# Design review: a nanobody against a Treponema pedis RelE/StbE toxin

The surface this nanobody covers is largely helical and rich in lysine, with aliphatic side chains among the charges and a stretch of strand alongside. It belongs to a RelE/StbE family addiction module toxin from Treponema pedis. All structures and binding changes described here are computed predictions, not laboratory measurements.

Target sequence: MTVVLTNAAKKNLKALDKTAAKEIIKYLREIERLENPKIKGKSLKGNLSGLWRYRVMNYRILCRILEDKMIIYVIKIGHRKDVYSRIPVQV

Starting nanobody: EVQLVESGGGLVRAGGSLRLSCAASLRTDDFFMLDMGWFRQDPGKEREFVAAIDWNNGRTSYPDSVKGRFTISKDNARNAVYLQMNNLKPEDTAVYYCAVEVIHFTPLGELYYWGQGTQVTVSS

Backbone model:
């Protein structure tokens, strides 16, 4: 699988301190190496249905997993208290 | 790919000054710069840290050997760093290398890039 960040997710990552940004990048590279990216993280429910969530420290990574294209789109990265608000328009 | 272009090296007498420049040439918008700085190396010796600046918050770092004599600064618009070297000593003679640490989005990763080096020679 290939992890691709939307422009909004890149902006989210650039706003974090460099230690957090490095840990998130390391985690996403580990996800790229998985045969099944869904062995980590959880599906979201309700109005966020269709999204997948990963956890790194106090941060959350919101994704769309497109299995037919072998792509994981990271659409938002944020602190656990803030990440679920104002989900960006799809790529 | 990030390319680093160094300039400003040369020959100077002890007590003199030089200003080194290094510009990062970004081939795409797909990089996020973390730290940028300078290392130096004499032939047959290990590379020595000289100066670094955090690209986002501007914090600087120096070893005791150059503290008070060398100053690193940055220009965000040009993706460049500068090393002002004052009160130069013969032991500052070395090849000076610019370096940058980036987050790369395609392919995803964290990488260091190095310049080709610029010679600084301090004569007594």
């Amino acid at each position: 699988m290939t992890v691709v960040l939307t422009n909004a997710a890149k902006k989210n990552l650039k706003a974090l301190d460099k230690t957090a940004a490095k840990e998130i990048i390391k985690y996403l590279r580990e996800i790229e190496r998985l045969e099944n990216p869904k062995i980590k993280g959880k599906s979201l429910k309700g109005n966020l249905s269709g999204l997948w969530r990963y956890r790194v420290m106090n941060y959350r990574i919101l994704c769309r997993i497109l299995e037919d294209k072998m792509i994981i789109y990271v659409i938002k990265i944020g602190h656990r208290k803030d990440v679920y608000s104002r989900i960006p328009v799809q790529v | 790919e990030v390319q680093l272009v160094e300039s400003g090296g040369g020959l100077v007498r002890a007590g003199g000054s030089l200003r080194l420049s290094c510009a990062a040439s970004l081939r795409t918008d797909d990089f996020f710069m973390l730290d940028m700085g300078w290392f130096r190396q004499d032939p047959g010796k290990e590379r020595e840290f000289v100066a670094a600046i955090d690209w986002n918050n501007g914090r600087t770092s120096y070893p005791d050997s150059v503290k008070g004599r060398f100053t690193i600064s940055k220009d965000n618009a040009r993706n460049a760093v500068y090393l002002q070297m004052n009160n130069l000593k013969p032991e500052d003679t070395a090849v000076y290398y610019c370096a940058v640490e980036v987050i790369h989005f395609t392919p995803l990763g964290e990488l260091y890039y190095w310049g080709q080096g610029t010679q600084v020679t301090v004569s007594s």

Residues are numbered sequentially along each chain, not by an antibody scheme. In the starting model, acidic residues in all three CDRs pair with target Lys10, Lys18 and Lys22, while CDR3 lays hydrophobic side chains against helix and strand. Every mutation is in the nanobody, and each candidate is built on and compared with the incumbent, the best design so far.

## 1. Positions 32 and 105

The first candidate has valine in place of Phe32 and histidine in place of Phe105. In CDR1, Phe32 rests against target Lys14; in CDR3, Phe105 lies on target Leu5, Lys10 and Leu13.

The predicted effect is strongly negative, and no reliable pose emerges. Valine is shorter and histidine more polar, so either could give up hydrophobic contact.

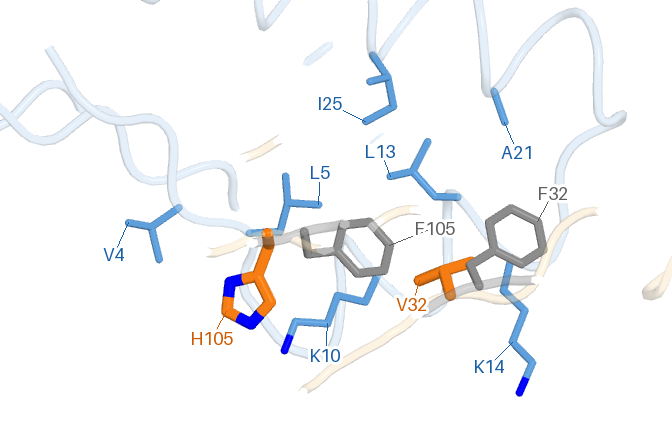
Valine in place of Phe32 and histidine in place of Phe105 near target Leu5, Lys10, Leu13 and Lys14, with old side chains gray, new ones orange and target residues blue. The close-ups each come from a single predicted structure, whose polar contacts are dashed; a bond that most other predictions lack is treated as absent in the text.

## 2. Positions 32, 108 and 109

Tyrosine goes in place of both Phe32 and Gly109, and serine in place of Leu108. Phe32 contacts target Lys14, while in CDR3 Leu108 nestles among target Val3, Ile25, Leu28 and Arg29, and Gly109 grazes Ile25 and Arg29.

Computed binding goes down sharply, leaving the nanobody's placement uncertain. A small, polar serine probably cannot fill the leucine's hydrophobic site, though the tyrosines may contribute.

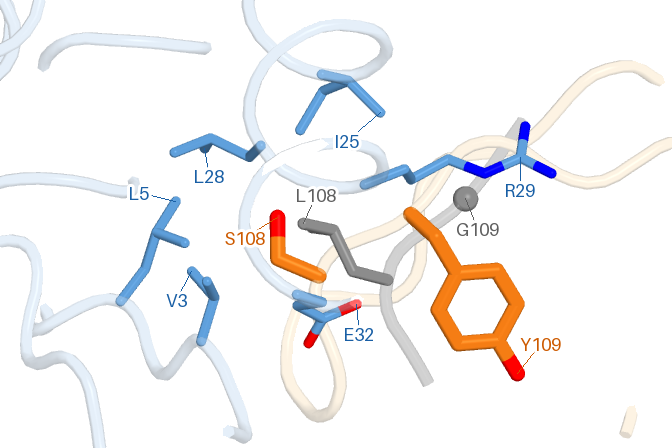
Serine in place of Leu108 and tyrosine in place of Gly109 beside target Val3, Ile25, Leu28 and Arg29.

## 3. Positions 56 and 105

This candidate carries leucine in place of Asn56, a CDR2 residue that brushes target Lys14, and methionine in place of Phe105, which covers target Leu5, Lys10 and Leu13.

It underperforms badly in silico and has no dependable pose. Methionine is hydrophobic but may be a poor substitute for a flat ring; the role of Leu56 is unresolved.

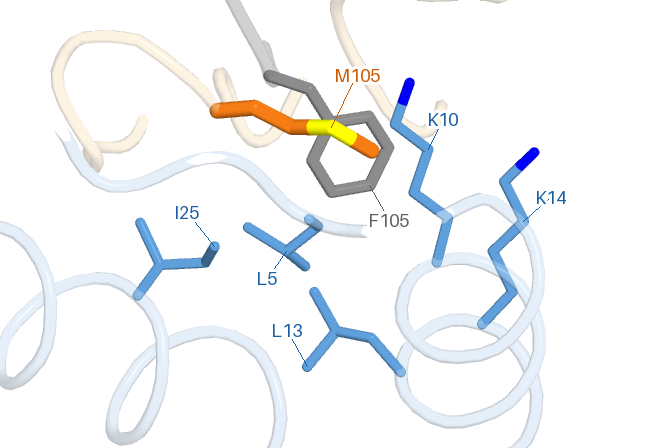
Methionine in place of Phe105, overlaid on the incumbent's pose near target Leu5, Lys10 and Leu13.

## 4. Positions 103 and 108

CDR3 receives valine in place of Ile103, which touches target Ala21 and Ile25, and glutamate in place of Leu108, which meets target Val3, Ile25, Leu28 and Arg29.

The pair is predicted to destabilize the complex severely, and no clear arrangement is found. Burying a charge among hydrophobic residues seems the likelier cost, even with target Arg29 nearby.

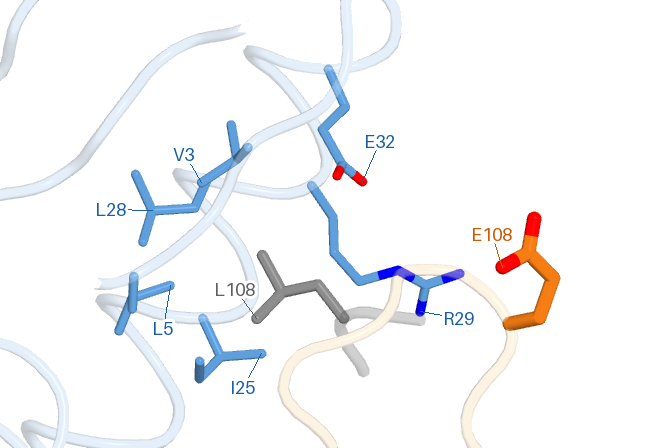
Glutamate in place of Leu108, overlaid on the incumbent's pose among target Val3, Ile25, Leu28 and Arg29.

## 5. Positions 30 and 35

CDR1 takes tyrosine in place of Asp30 and alanine in place of Asp35. These aspartates form salt bridges with target Lys10 and Lys18, respectively.

Computed binding falls steeply, and the model cannot settle on a pose. Removing negative charge opposite a lysine-rich surface is a plausible cause.

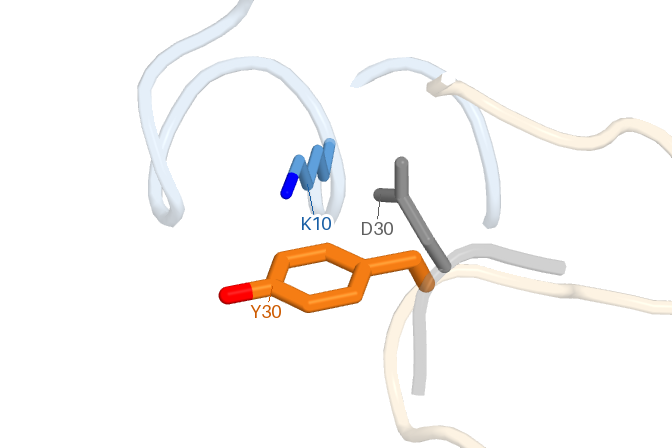
Tyrosine in place of Asp30 next to target Lys10.

## 6. Positions 31, 54 and 105

The mutations are tyrosine in place of Phe31, glutamine in place of Asp54 and isoleucine in place of Phe105. Phe31 in CDR1 skims target Lys14, Asp54 in CDR2 pairs with target Lys18, and Phe105 sits on target Leu5, Lys10 and Leu13.

The predicted effect is negative, with no trustworthy pose. Losing the charge at 54 or the ring at 105 could each account for it.

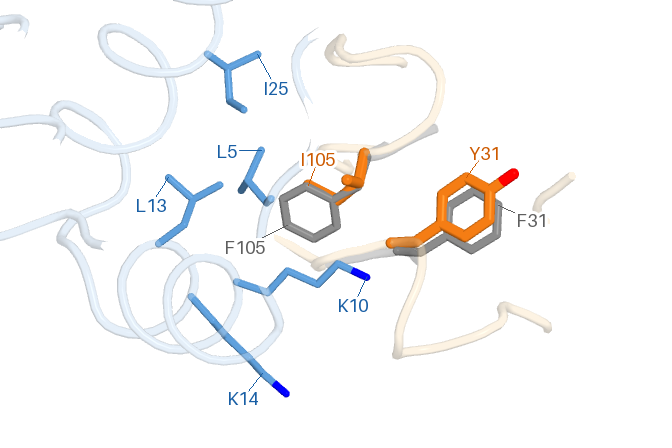
Isoleucine in place of Phe105 and tyrosine in place of Phe31 near target Leu5, Lys10, Leu13 and Lys14.

## 7. Positions 30 and 35

Tyrosine in place of Asp30 now comes with glutamate in place of Asp35. The original residues pair with target Lys10 and Lys18.

This candidate underperforms in silico. Tyr30 finds no lasting partner, and Glu35 keeps the salt bridge to target Lys18, which gains Glu101 as a partner but loses Asp54. Candidate 5 differs only by its alanine at 35 and fares worse, suggesting that an acid there matters.

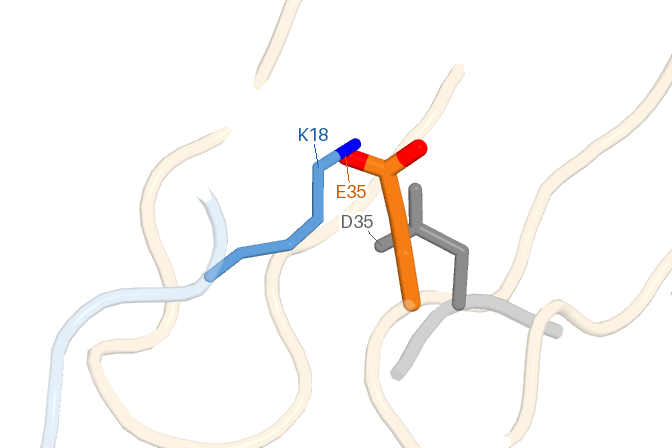
Glutamate in place of Asp35 facing target Lys18.

## 8. Positions 103 and 110

Here CDR3 has valine in place of Ile103 and tryptophan in place of Glu110. Ile103 contacts target Ala21 and Ile25, and Glu110 leans on target Lys22.

Computed binding goes up, and this candidate becomes the incumbent. Val103 retains target Ile25, while Trp110 spans Lys22 and Ile25, and Asp54 loses its salt bridge. The broad indole plausibly covers more nonpolar surface, including the lysine's carbon chain. Valine's presence here also points to Glu108 as the problem in candidate 4.

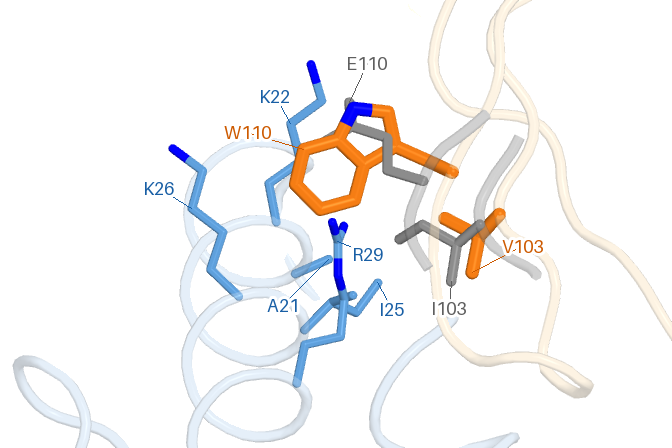
Tryptophan in place of Glu110 and valine in place of Ile103 near target Ala21, Lys22 and Ile25.

## 9. Positions 56, 107 and 109

Serine goes in place of Asn56, leucine in place of Pro107 and threonine in place of Gly109. Asn56 lightly touches target Lys14, Ala15 and Leu16, Pro107 in CDR3 has no persistent contact, and Gly109 grazes target Ile25 and Arg29.

The set is predicted to stabilize the complex, and all three mutations are carried forward. Thr109 hydrogen-bonds to target Arg29, which Leu107 brushes, while Ser56 skims target Leu16 and Asp17. Nanobody Asp29 gains a backbone hydrogen bond to target Lys10. Better engagement of Arg29 may explain the gain, but no mutation is isolated.

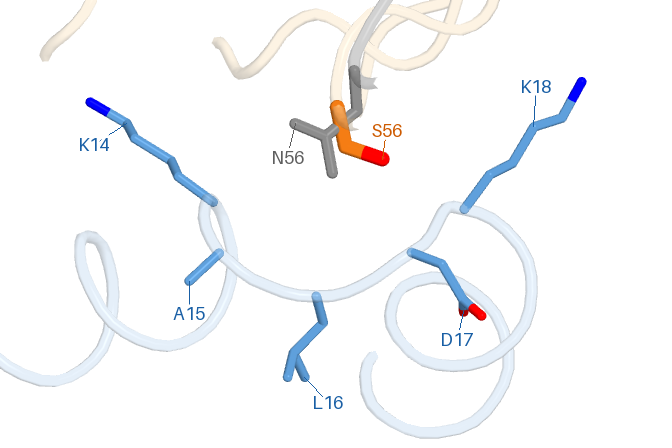
Serine in place of Asn56 beside target Lys14, Ala15, Leu16 and Asp17.

## 10. Positions 34 and 101

This candidate has glycine in place of Leu34 in CDR1 and serine in place of Glu101 in CDR3. Leu34 lies against target Lys18 and Lys22, and Glu101 forms salt bridges with both.

The predicted effect is negative. Gly34 scarcely reaches target Lys18, Ser101 holds no contact, and Leu108 and Trp110 slip off target Ile25. New contacts elsewhere in CDR1 apparently cannot replace the lost packing and charge pairing.

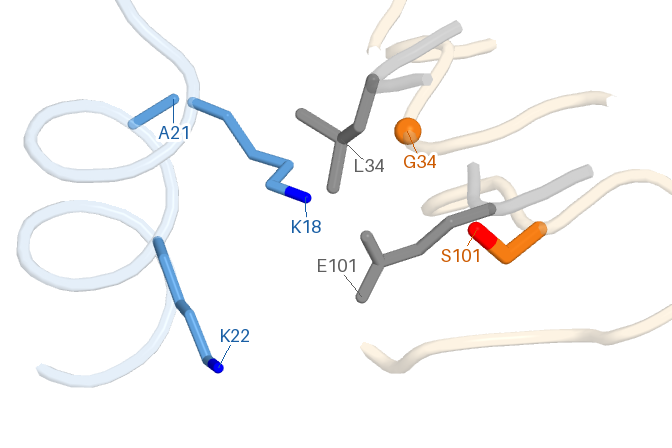
Glycine in place of Leu34 and serine in place of Glu101 opposite target Lys18 and Lys22.

## 11. Positions 32, 101 and 105

The mutations are tryptophan in place of Phe32, phenylalanine in place of Glu101 and leucine in place of Phe105. Phe32 touches target Leu13 and Lys14, Glu101 pairs with Lys18 and Lys22, and Phe105 covers Leu5, Lys10 and Lys14.

Computed binding drops heavily, with no credible pose. The lost salt bridges and the missing ring at 105 are both suspects, and the tryptophan cannot be judged separately.

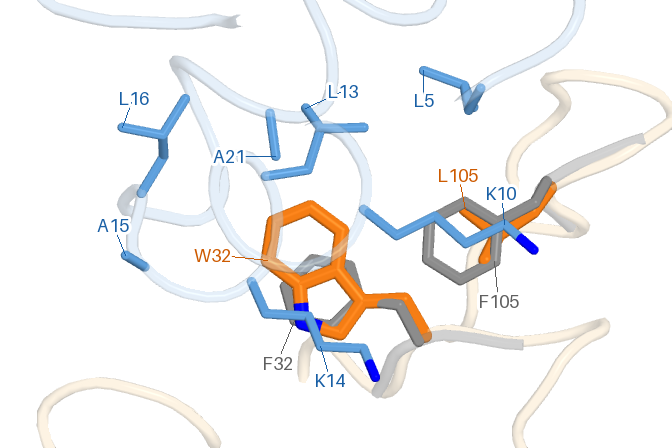
Tryptophan in place of Phe32 and leucine in place of Phe105, overlaid on the incumbent's pose near target Leu5, Lys10, Leu13 and Lys14.

## 12. Positions 105 and 112

CDR3 takes tryptophan in place of Phe105, which rests on target Leu5, Lys10 and Lys14, and proline in place of Tyr112, which just reaches target Lys22.

Computed binding is essentially unchanged, so the incumbent stays. Trp105 keeps the phenylalanine's contacts and adds target Leu13, while Pro112 has no steady partner. The site seems to accept a larger aromatic ring, though the two mutations could offset each other.

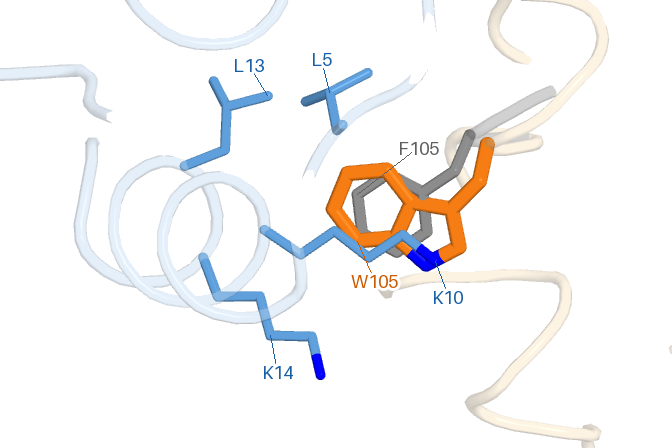
Tryptophan in place of Phe105 against target Leu5, Lys10, Leu13 and Lys14.

## 13. Positions 29 and 110

Glutamate goes in place of Asp29, which makes a backbone hydrogen bond to target Lys10, and aspartate in place of Trp110, which lies across target Lys22, Ile25 and Lys26.

The pair is predicted to destabilize the complex. Glu29 preserves the hydrogen bond, and Asp110 trades the ring's packing for a salt bridge with target Lys22. Broad coverage here appears more valuable than another charge pair.

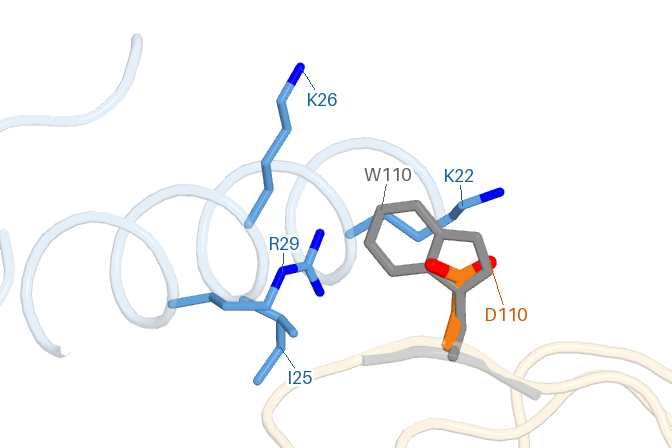
Aspartate in place of Trp110 near target Lys22, Ile25 and Lys26.

## 14. Positions 32 and 111

This candidate combines tryptophan in place of Phe32, which contacts target Leu13 and Lys14, with glutamine in place of Leu111, a CDR3 residue with no regular target contact.

It outperforms the incumbent in silico and replaces it. Trp32 extends to target Ala21, while Gln111 stays off the target. The larger ring is the likelier contributor, although Glu101 loses target Lys18 and Leu108 loses Ile25. This also suggests that candidate 11 suffered from its other mutations.

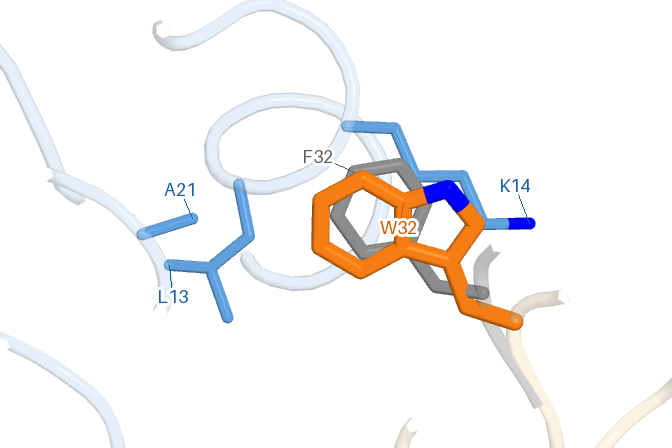
Tryptophan in place of Phe32 against target Leu13, Lys14 and Ala21.

## 15. Positions 34 and 54

Phenylalanine goes in place of Leu34, which lies on target Lys18, and arginine in place of Asp54, which now has no stable contact.

Computed binding goes down. Phe34 reaches target Lys18 and Ala21, but Trp32 loses Leu13 and Ala21, and Arg54 brings a positive charge close to Lys18. Repulsion, competition between the rings, or both may be responsible.

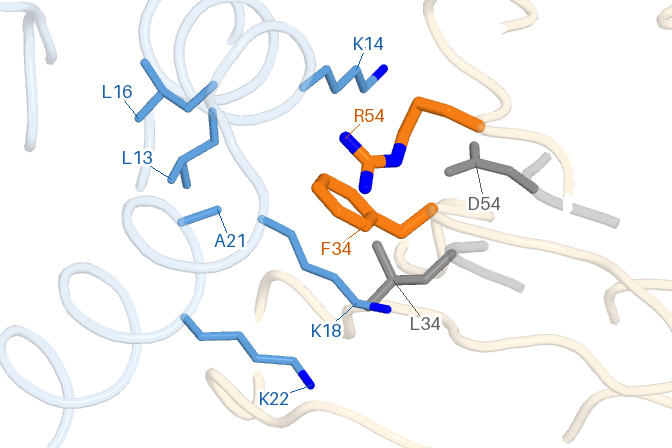
Phenylalanine in place of Leu34 and arginine in place of Asp54 around target Lys18 and Ala21.

## 16. Positions 34, 54 and 104

Phenylalanine in place of Leu34 and arginine in place of Asp54 are joined by aspartate in place of His104 in CDR3. Of the original residues, only Leu34 consistently touches the target, at Lys18.

The predicted effect is strongly negative. Phe34 still meets target Lys18, Arg54 and Asp104 have no steady partners, and Glu101 loses its salt bridge to target Lys22. Comparison with candidate 15 attributes the extra decline to Asp104, though direct contacts do not explain why.

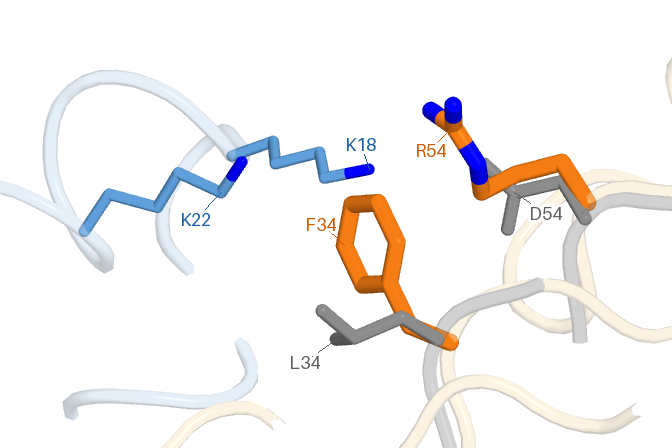
Phenylalanine in place of Leu34 and arginine in place of Asp54 near target Lys18 and Lys22.

## The best design

Candidate 14 is the best overall, far outperforming the start in silico with a confidently predicted interface. It carries Trp32, Ser56, Val103, Leu107, Thr109, Trp110 and Gln111.

Final nanobody: EVQLVESGGGLVRAGGSLRLSCAASLRTDDFWMLDMGWFRQDPGKEREFVAAIDWSNGRTSYPDSVKGRFTISKDNARNAVYLQMNNLKPEDTAVYYCAVEVVHFTLLTWQYYWGQGTQVTVSS

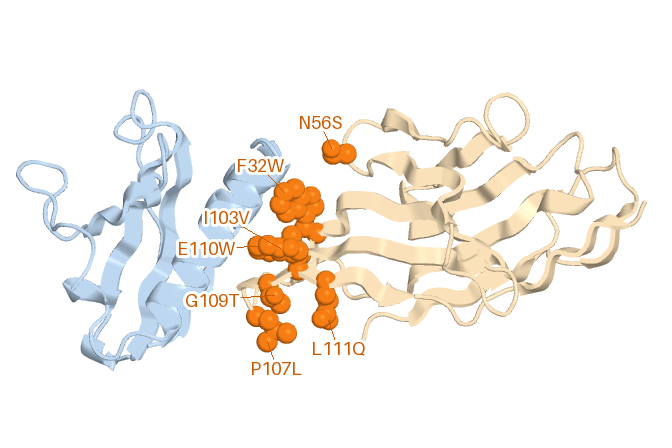
The whole final complex, with the target pale blue, the nanobody pale orange and side chains that differ from the start as orange spheres.

## What this target wants

The predictions favor broad hydrophobic coverage supported by well-placed acids. Aromatic rings suit nanobody position 105, over target Leu5, Lys10, Leu13 and Lys14; position 32, where tryptophan reaches Leu13, Lys14 and Ala21; and position 110, where tryptophan covers Lys22 and Ile25. Aliphatic side chains suit position 108, against target Val3, Leu28, Arg29 and Glu32; position 103, on Ile25; and position 34, on Lys18. Among polar contacts, the models favor Asp35 for target Lys18, Glu101 for Lys22 and Thr109 for Arg29.

Because mutations came in groups, most individual preferences remain inferences. The predictions argue against small or less hydrophobic replacements for the ring at 105, as well as aliphatic ones, and against polar residues at 108, aspartate at 104 or 110, removing the acids at 35 and 101, and placing positive charge near target Lys18.